Nanobody designs against a DUF3426 domain-containing protein

A glutamate at the start of a β-strand, with another glutamate and two isoleucines following it, marked the site on the target, a DUF3426 domain-containing protein from Gammaproteobacteria. All structures and binding outcomes below were computed, and none was measured.

Target sequence: LSCTEIEKLKVRKIDANHTQFSGILLNQNDKSIELPNLKLIFATEPDKTEEIILTPQQYLVENLRDIQRIPSNTPFRFQFELNKSKKRLVNYRLEIVHP

Starting nanobody sequence: QVKLEESGGGLVQAGGSLRLSCAASERLSSRSVMAWFRQAPGAEREFVAVISWGGGSTYYADSVKGRFTISRDNAKVTVYLQMNNLKREDTAVYFCAVRLGNIMYLNPDRYDYWGQGTQVTVSS

Predicted complex (target, then binder):
């Protein structure tokens, strides 16, 4: 079990085709952890869920590509966009992919 | 415009191994992803594994995690799927696919180019 959490998740429709997700990835473990993949589970229609995987290269805001670990108790901002999403999301959930 | 050619399928006993290859006809941008999907008779196409072309990050379906490994050779524009400890439920046609975009979708409808498929049959 990981003590890493997603905090302050915000979702904003930027335009007709782009939806932006942002928030904070916080490592609450005593030790550093590798930057995880994130999984977005979403639907634009009832009964039609999709999943996508976001890598650190895709979600790190400050473009610190050489950073591969999150120190203990360190918040990391993330941001990514869902392109070509002309319908509003019916629901969504963002999860941390654990090793 | 991108053509994909799979190879390496065949008949193998349960517990055995196979290595699939998929060569692309053109160089891929670092913003591309390549994936393997599979389709058993009477089933929908199922996600198996994906790799980002630029960074080499990977993701696996739970059913294959720990047994299958996706890798790439950028110079040969080729993706591989090493399949170990094969089970009868792994029997399927395996398809290679490319998405011209860096997001790793698990939905096959999001992929731009597809190979013809290669049959993997696991006996016993």
């Amino acid at each position: 079990l990981s003590c890493t959490e997603i905090e302050k998740l915000k979702v904003r429709k930027i335009d007709a085709n782009h939806t932006q997700f942002s928030g904070i990835l916080l490592n609450q473990n005593d030790k550093s952890i590798e930057l995880p993949n994130l999984k977005l589970i979403f639907a634009t229609e009832p009964d039609k869920t999709e999943e996508i995987i976001l890598t650190p290269q895709q979600y790190l805001v400050e473009n610190l590509r050489d950073i591969q670990r999150i120190p203990s108790n360190t918040p990391f901002r993330f941001q990514f966009e869902l392109n070509k999403s002309k319908k509003r999301l019916v629901n969504y959930r963002l999860e941390i992919v654990h090793p | 415009q991108v053509k994909l050619e799979e190879s390496g399928g065949g008949l193998v006993q349960a517990g055995g191994s196979l290595r699939l290859s998929c060569a692309a006809s053109e160089r891929l941008s670092s913003r591309s992803v390549m994936a393997w999907f599979r389709q058993a008779p009477g089933a929908e196409r199922e996600f198996v594994a994906v790799i980002s072309w630029g960074g080499g990050s990977t993701y696996y379906a739970d059913s294959v995690k720990g047994r299958f490994t996706i890798s790439r050779d950028n110079a040969k524009v080729t993706v591989y799927l090493q399949m170990n400890n094969l089970k009868r439920e792994d029997t399927a046609v395996y398809f290679c696919a490319v998405r011209l975009g860096n997001i790793m979708y698990l939905n096959p409808d999001r992929y731009d180019y597809w190979g013809q498929g290669t049959q993997v049959t696991v006996s016993s």

Numbering is sequential along each chain, not an antibody scheme, and residues belong to the nanobody unless marked as the target's. Initially, CDR3 lay along target E50–I53, pairing its backbone with that strand through M104 and L106, while S57 and Y59 of CDR2 made flanking contacts. Each design was made from and compared with the best so far, the working design, and its mutations were kept only where stated.

Design 1. Y59R sent computed binding sharply down. The tyrosine had hydrogen-bonded to target K39 and rested against target I53 and V97, whereas the mutant had no reliable placement. Losing the ring probably removed useful packing, and a positive charge beside the lysine may have added to the cost.

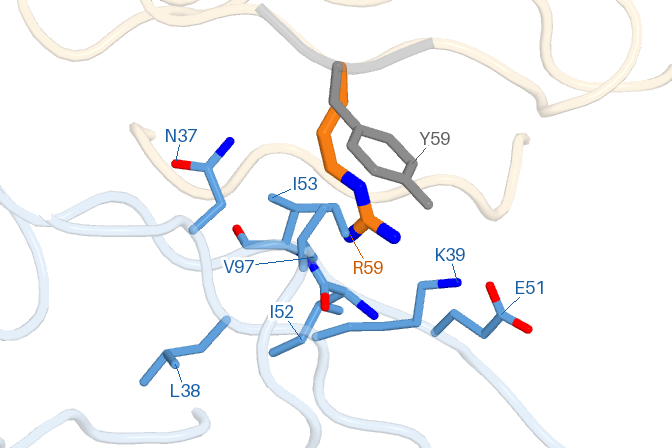
Y59R overlaid on the earlier pose near target K39, I53 and V97, with the old side chain gray, the new one orange and target residues blue. Dashes in these pictures mark polar contacts in a single prediction; a bond that most other predictions lack is treated as absent in the text.

Design 2. With R110T, computed binding stayed about level. This CDR3 arginine had formed a salt bridge with target E50, which threonine only grazed. N107 also shifted its hydrogen bond from target E50 to the backbone of target E51. The salt bridge therefore appeared dispensable.

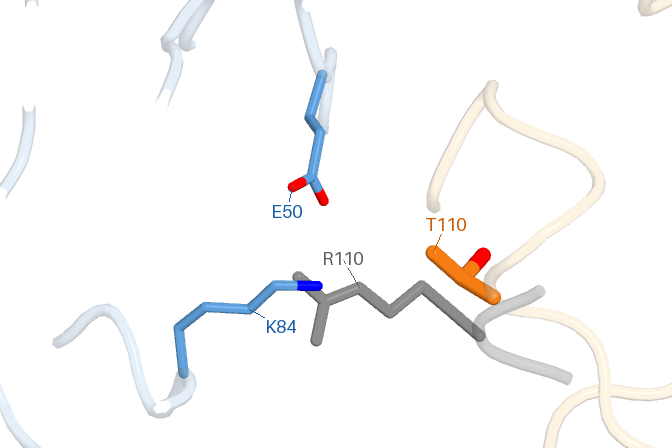
R110T with target E50 and K84.

Design 3. N107K raised computed binding and gave a new working design. Asparagine had hydrogen-bonded to target E50; the longer lysine reached the backbone of target T49, and its charge plausibly suited the neighboring glutamates. L106 gained packing against target I53, while Y59 lost its bond to target K39.

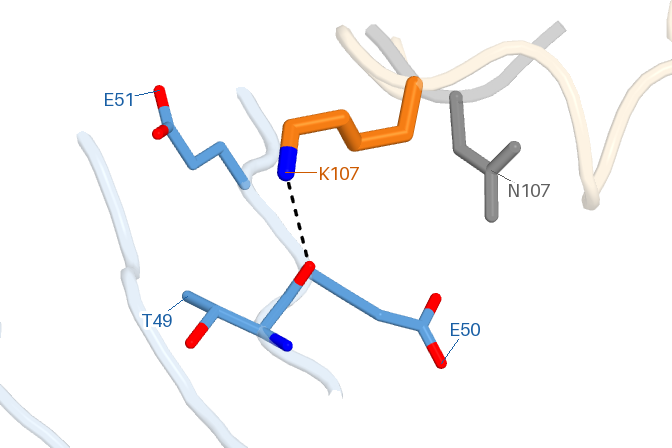
N107K with target T49, E50 and E51.

Design 4. After L106P, computed binding fell steeply. Leucine had paired its backbone with target E51 and lain against that residue and target I53. Proline lacks an amide hydrogen and fits poorly within a strand, which may explain why the complex could no longer be modelled with confidence.

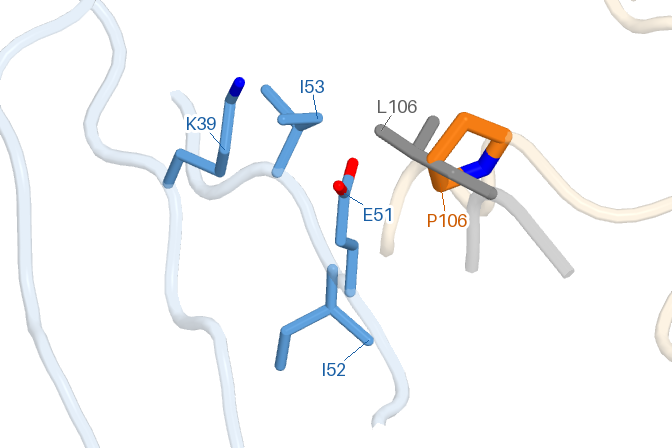
L106P with target E51, I52 and I53.

Design 5. Y105L together with L106P also drove computed binding far down. Y105 had leaned on target I52, but the double mutant yielded no trustworthy arrangement. Because proline alone had done as much, the effect of the leucine could not be judged.

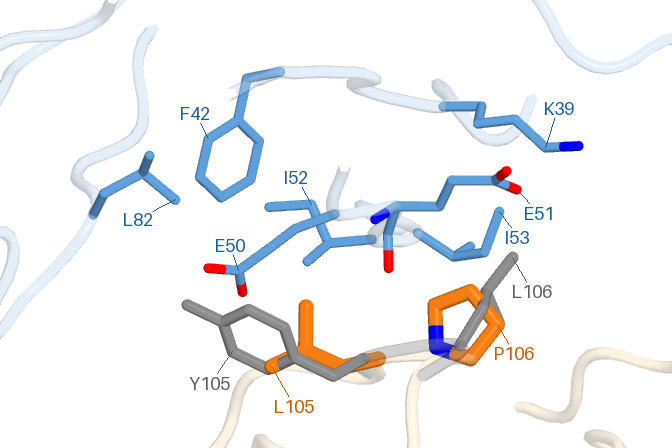
Y105L and L106P overlaid on the earlier pose near target F42 and E50–I53.

Design 6. R110D caused a large drop in computed binding. Aspartate replaced the salt-bridge partner of target E50, and the binding mode became uncertain. Since neutral threonine had been tolerated, repulsion from the glutamate was a likelier cause than the missing bridge.

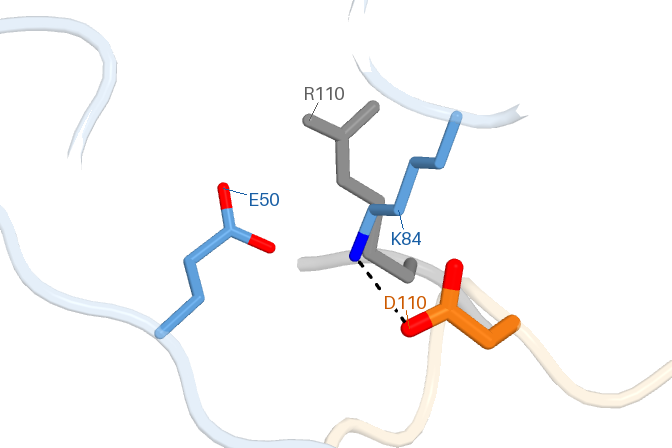
R110D with target E50 and K84.

Design 7. Y59A and Y105R were combined, and computed binding went down heavily. The tyrosines had covered target I53 and I52, respectively, and without them no dependable pose emerged. Neither a methyl group nor a charged chain would be expected to replace a ring on these nonpolar residues, although the two effects were not separated.

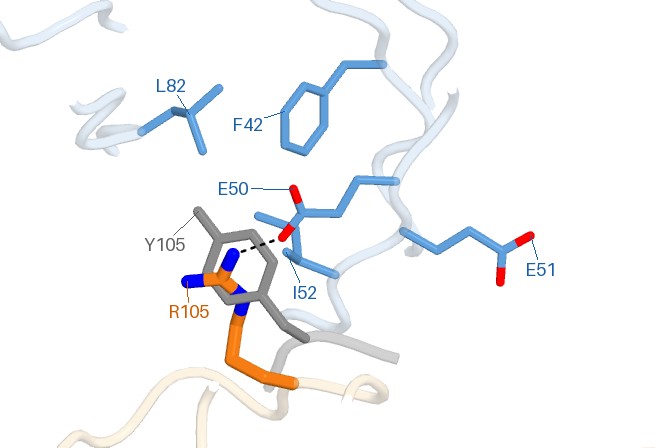
Y105R with target F42, E50 and I52.

Design 8. D109R moved computed binding up and was carried forward. In CDR3, aspartate's salt bridge to target K48 gave way to one between arginine and target E50. Y105 gained contact with target E50, and K107 with target E51, though K107 lost its bond to target T49. The acidic strand seemed the better electrostatic partner.

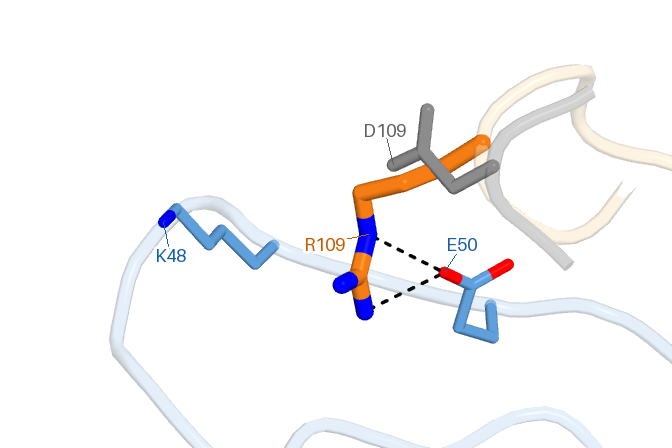
D109R with target K48 and E50.

Design 9. With I103N and K107R, computed binding rose, and both entered the working design. Asparagine preserved isoleucine's contact with target I52, touched target L82, and hydrogen-bonded to the backbone of target E81 and N83, linking CDR3 to a second segment. R107 bonded to the backbone of target T49 and formed a salt bridge with target E51, where lysine had only packed. S57 and R99 gained hydrogen bonds to target T55 and N83, respectively, while N102 lost one to target Q58. Either mutation could have driven the gain.

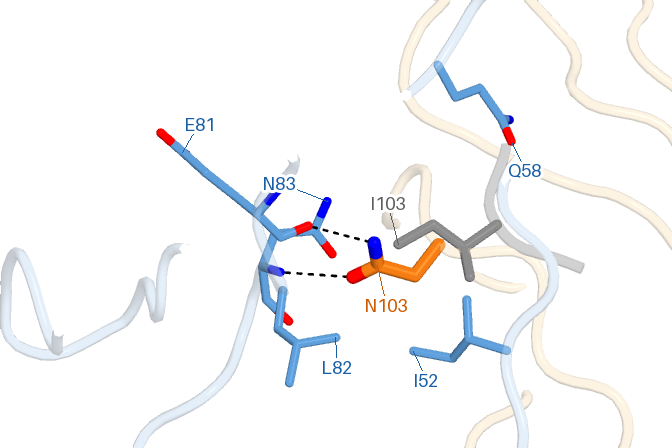
I103N with target I52, E81, L82 and N83.

Design 10. The pair N103L and M104F lowered computed binding. Leucine still met target I52 and L82 but could not make asparagine's hydrogen bonds. Phenylalanine kept the backbone pairing with target I53 and extended to target T55. The new bonds of S57 and R99 disappeared as that of N102 returned. Loss of the polar network was a plausible cause, though the ring may have contributed.

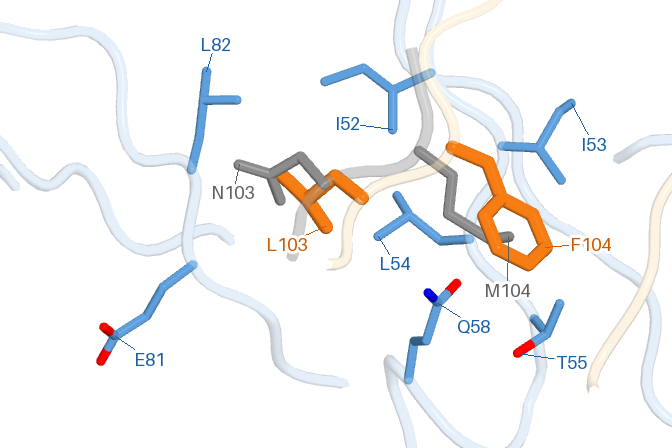
N103L and M104F with target I52, I53, T55 and L82.

Design 11. Y59S with L106Y took computed binding far lower. Both original side chains had rested on target I53, and the mutant could not be placed convincingly. Serine may have been too small and tyrosine too bulky for that shared surface, but neither was tested alone.

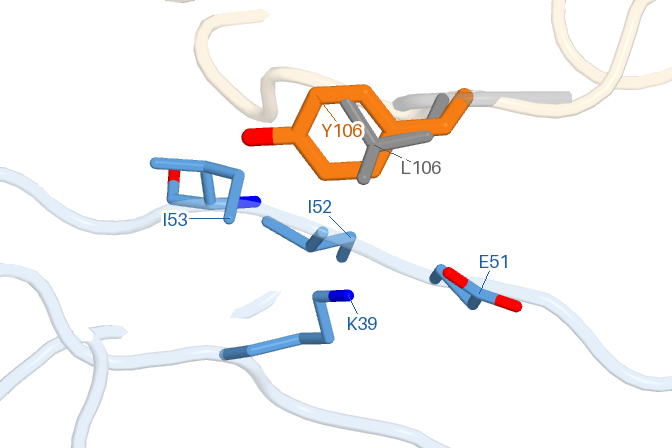
L106Y overlaid on the earlier pose near target K39, E51 and I53.

Design 12. S57M and R109K brought a steep decline in computed binding. Methionine touched target T55 and Q57 but forfeited serine's hydrogen bond to the threonine. Lysine retained the salt bridge to target E50. Farther away, R99, L100 and N103 lost interactions with target L82–K84, suggesting a loosened second segment, for which neither mutation could be singled out.

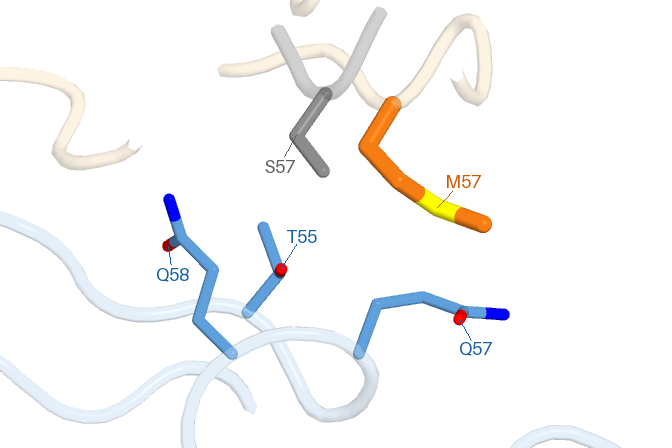
S57M with target T55, Q57 and Q58.

Design 13. Under L106F and R109Y, computed binding went down greatly. The modelled pose was too uncertain to assign contacts. Tyrosine could not reproduce arginine's salt bridge to target E50, and phenylalanine, like tyrosine before it at 106, may have crowded target E51 and I53.

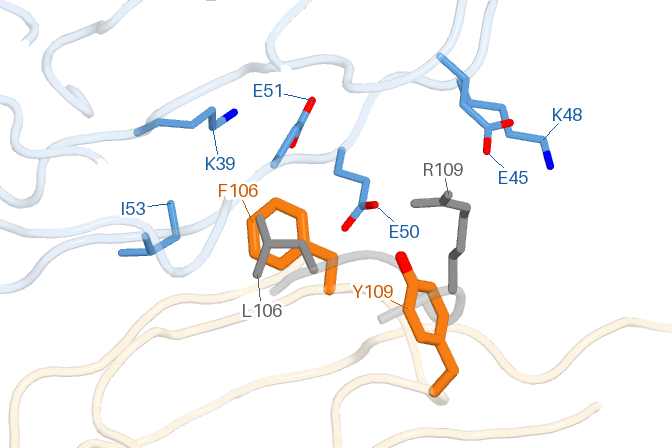
L106F and R109Y with target K48, E50, E51 and I53.

Design 14. R99Y plus D112E, both in CDR3, increased computed binding, and both were retained. Tyrosine kept arginine's hydrogen bond to the backbone of target N83, gave up the one to its side chain, and lay against target K84. Glutamate maintained aspartate's salt bridge to that lysine, and the N102 backbone gained a bond to target N83. Removing a positive charge near the lysine may have helped, as may the longer acid.

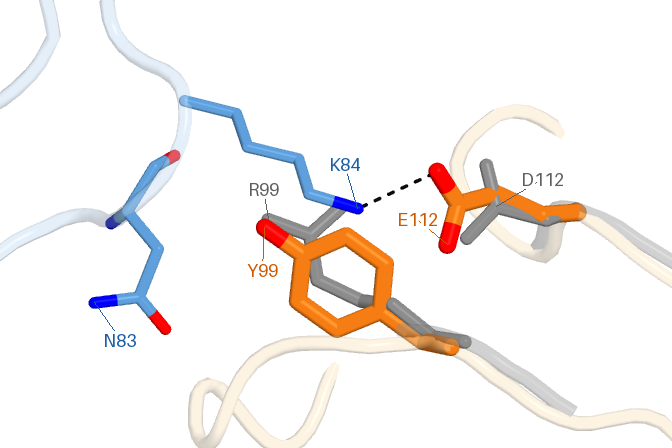
R99Y and D112E with target N83 and K84.

Design 15. Following N103G and M104I, computed binding dropped a long way. No credible pose remained. Glycine removed the side chain that had joined target I52 to target E81–N83, while β-branched isoleucine may have fitted differently from methionine against target I53. Their separate costs were unknown.

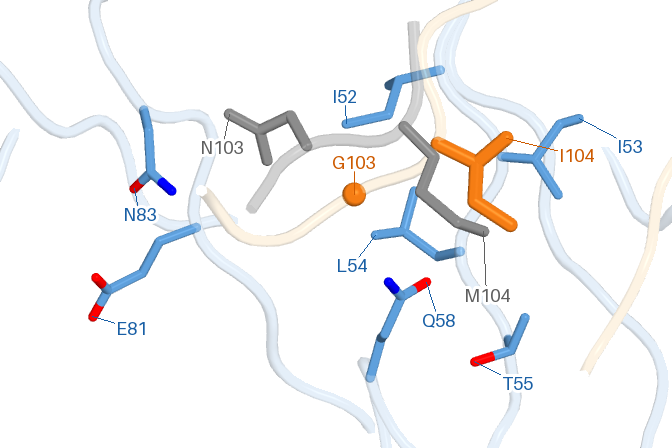
N103G and M104I with target I52, I53, E81 and N83.

Design 16. R110D, made in the updated working design, again pushed computed binding far down. Arginine had by now merely rested against target E50, and aspartate set a like charge beside it. N103 gained some contact with target N83, evidently too little to compensate. This supported the repulsion inferred in design 6.

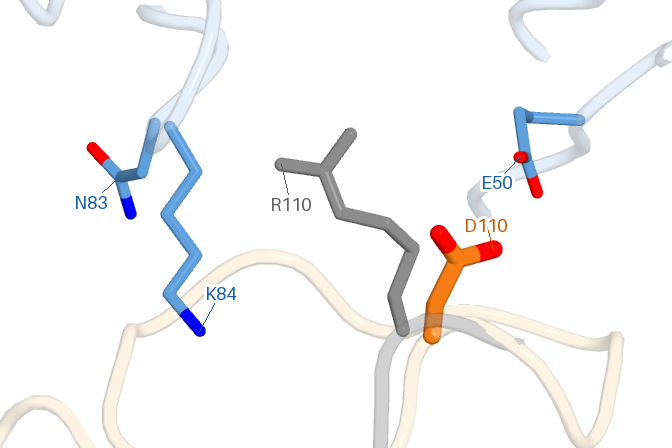
R110D with target E50, N83 and K84.

Design 14 was the best overall. It carried R99Y, I103N, N107R, D109R and D112E, had a confidently predicted interface, and showed computed binding far above that of the start.

Final nanobody sequence: QVKLEESGGGLVQAGGSLRLSCAASERLSSRSVMAWFRQAPGAEREFVAVISWGGGSTYYADSVKGRFTISRDNAKVTVYLQMNNLKREDTAVYFCAVYLGNNMYLRPRRYEYWGQGTQVTVSS

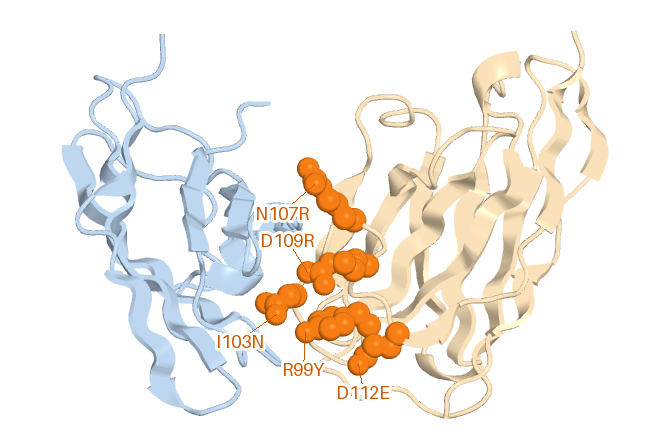
The final complex, with the target pale blue, the nanobody pale orange and side chains differing from the start as orange spheres.

The predictions favored a CDR3 that paired its backbone with target E51 and I53 through positions 106 and 104, with nonpolar cover for the target isoleucines from M104, Y105, L106 and CDR2's Y59. Around target T49–E51 they favored long positive side chains, arginine at 107 and 109 in the best design, whereas 110 had tolerated a neutral residue. Toward target E81–K84, the preferred combination was a hydrogen-bonding asparagine at 103, tyrosine at 99 and glutamate at 112, with a small polar serine at 57 facing target T55. The clearest things to avoid were proline at 106, an acid at 110 and arginine in place of Y59. Aromatic residues at 106, small ones at 59 and loss of N103 were also disfavored, although only in combination with other mutations.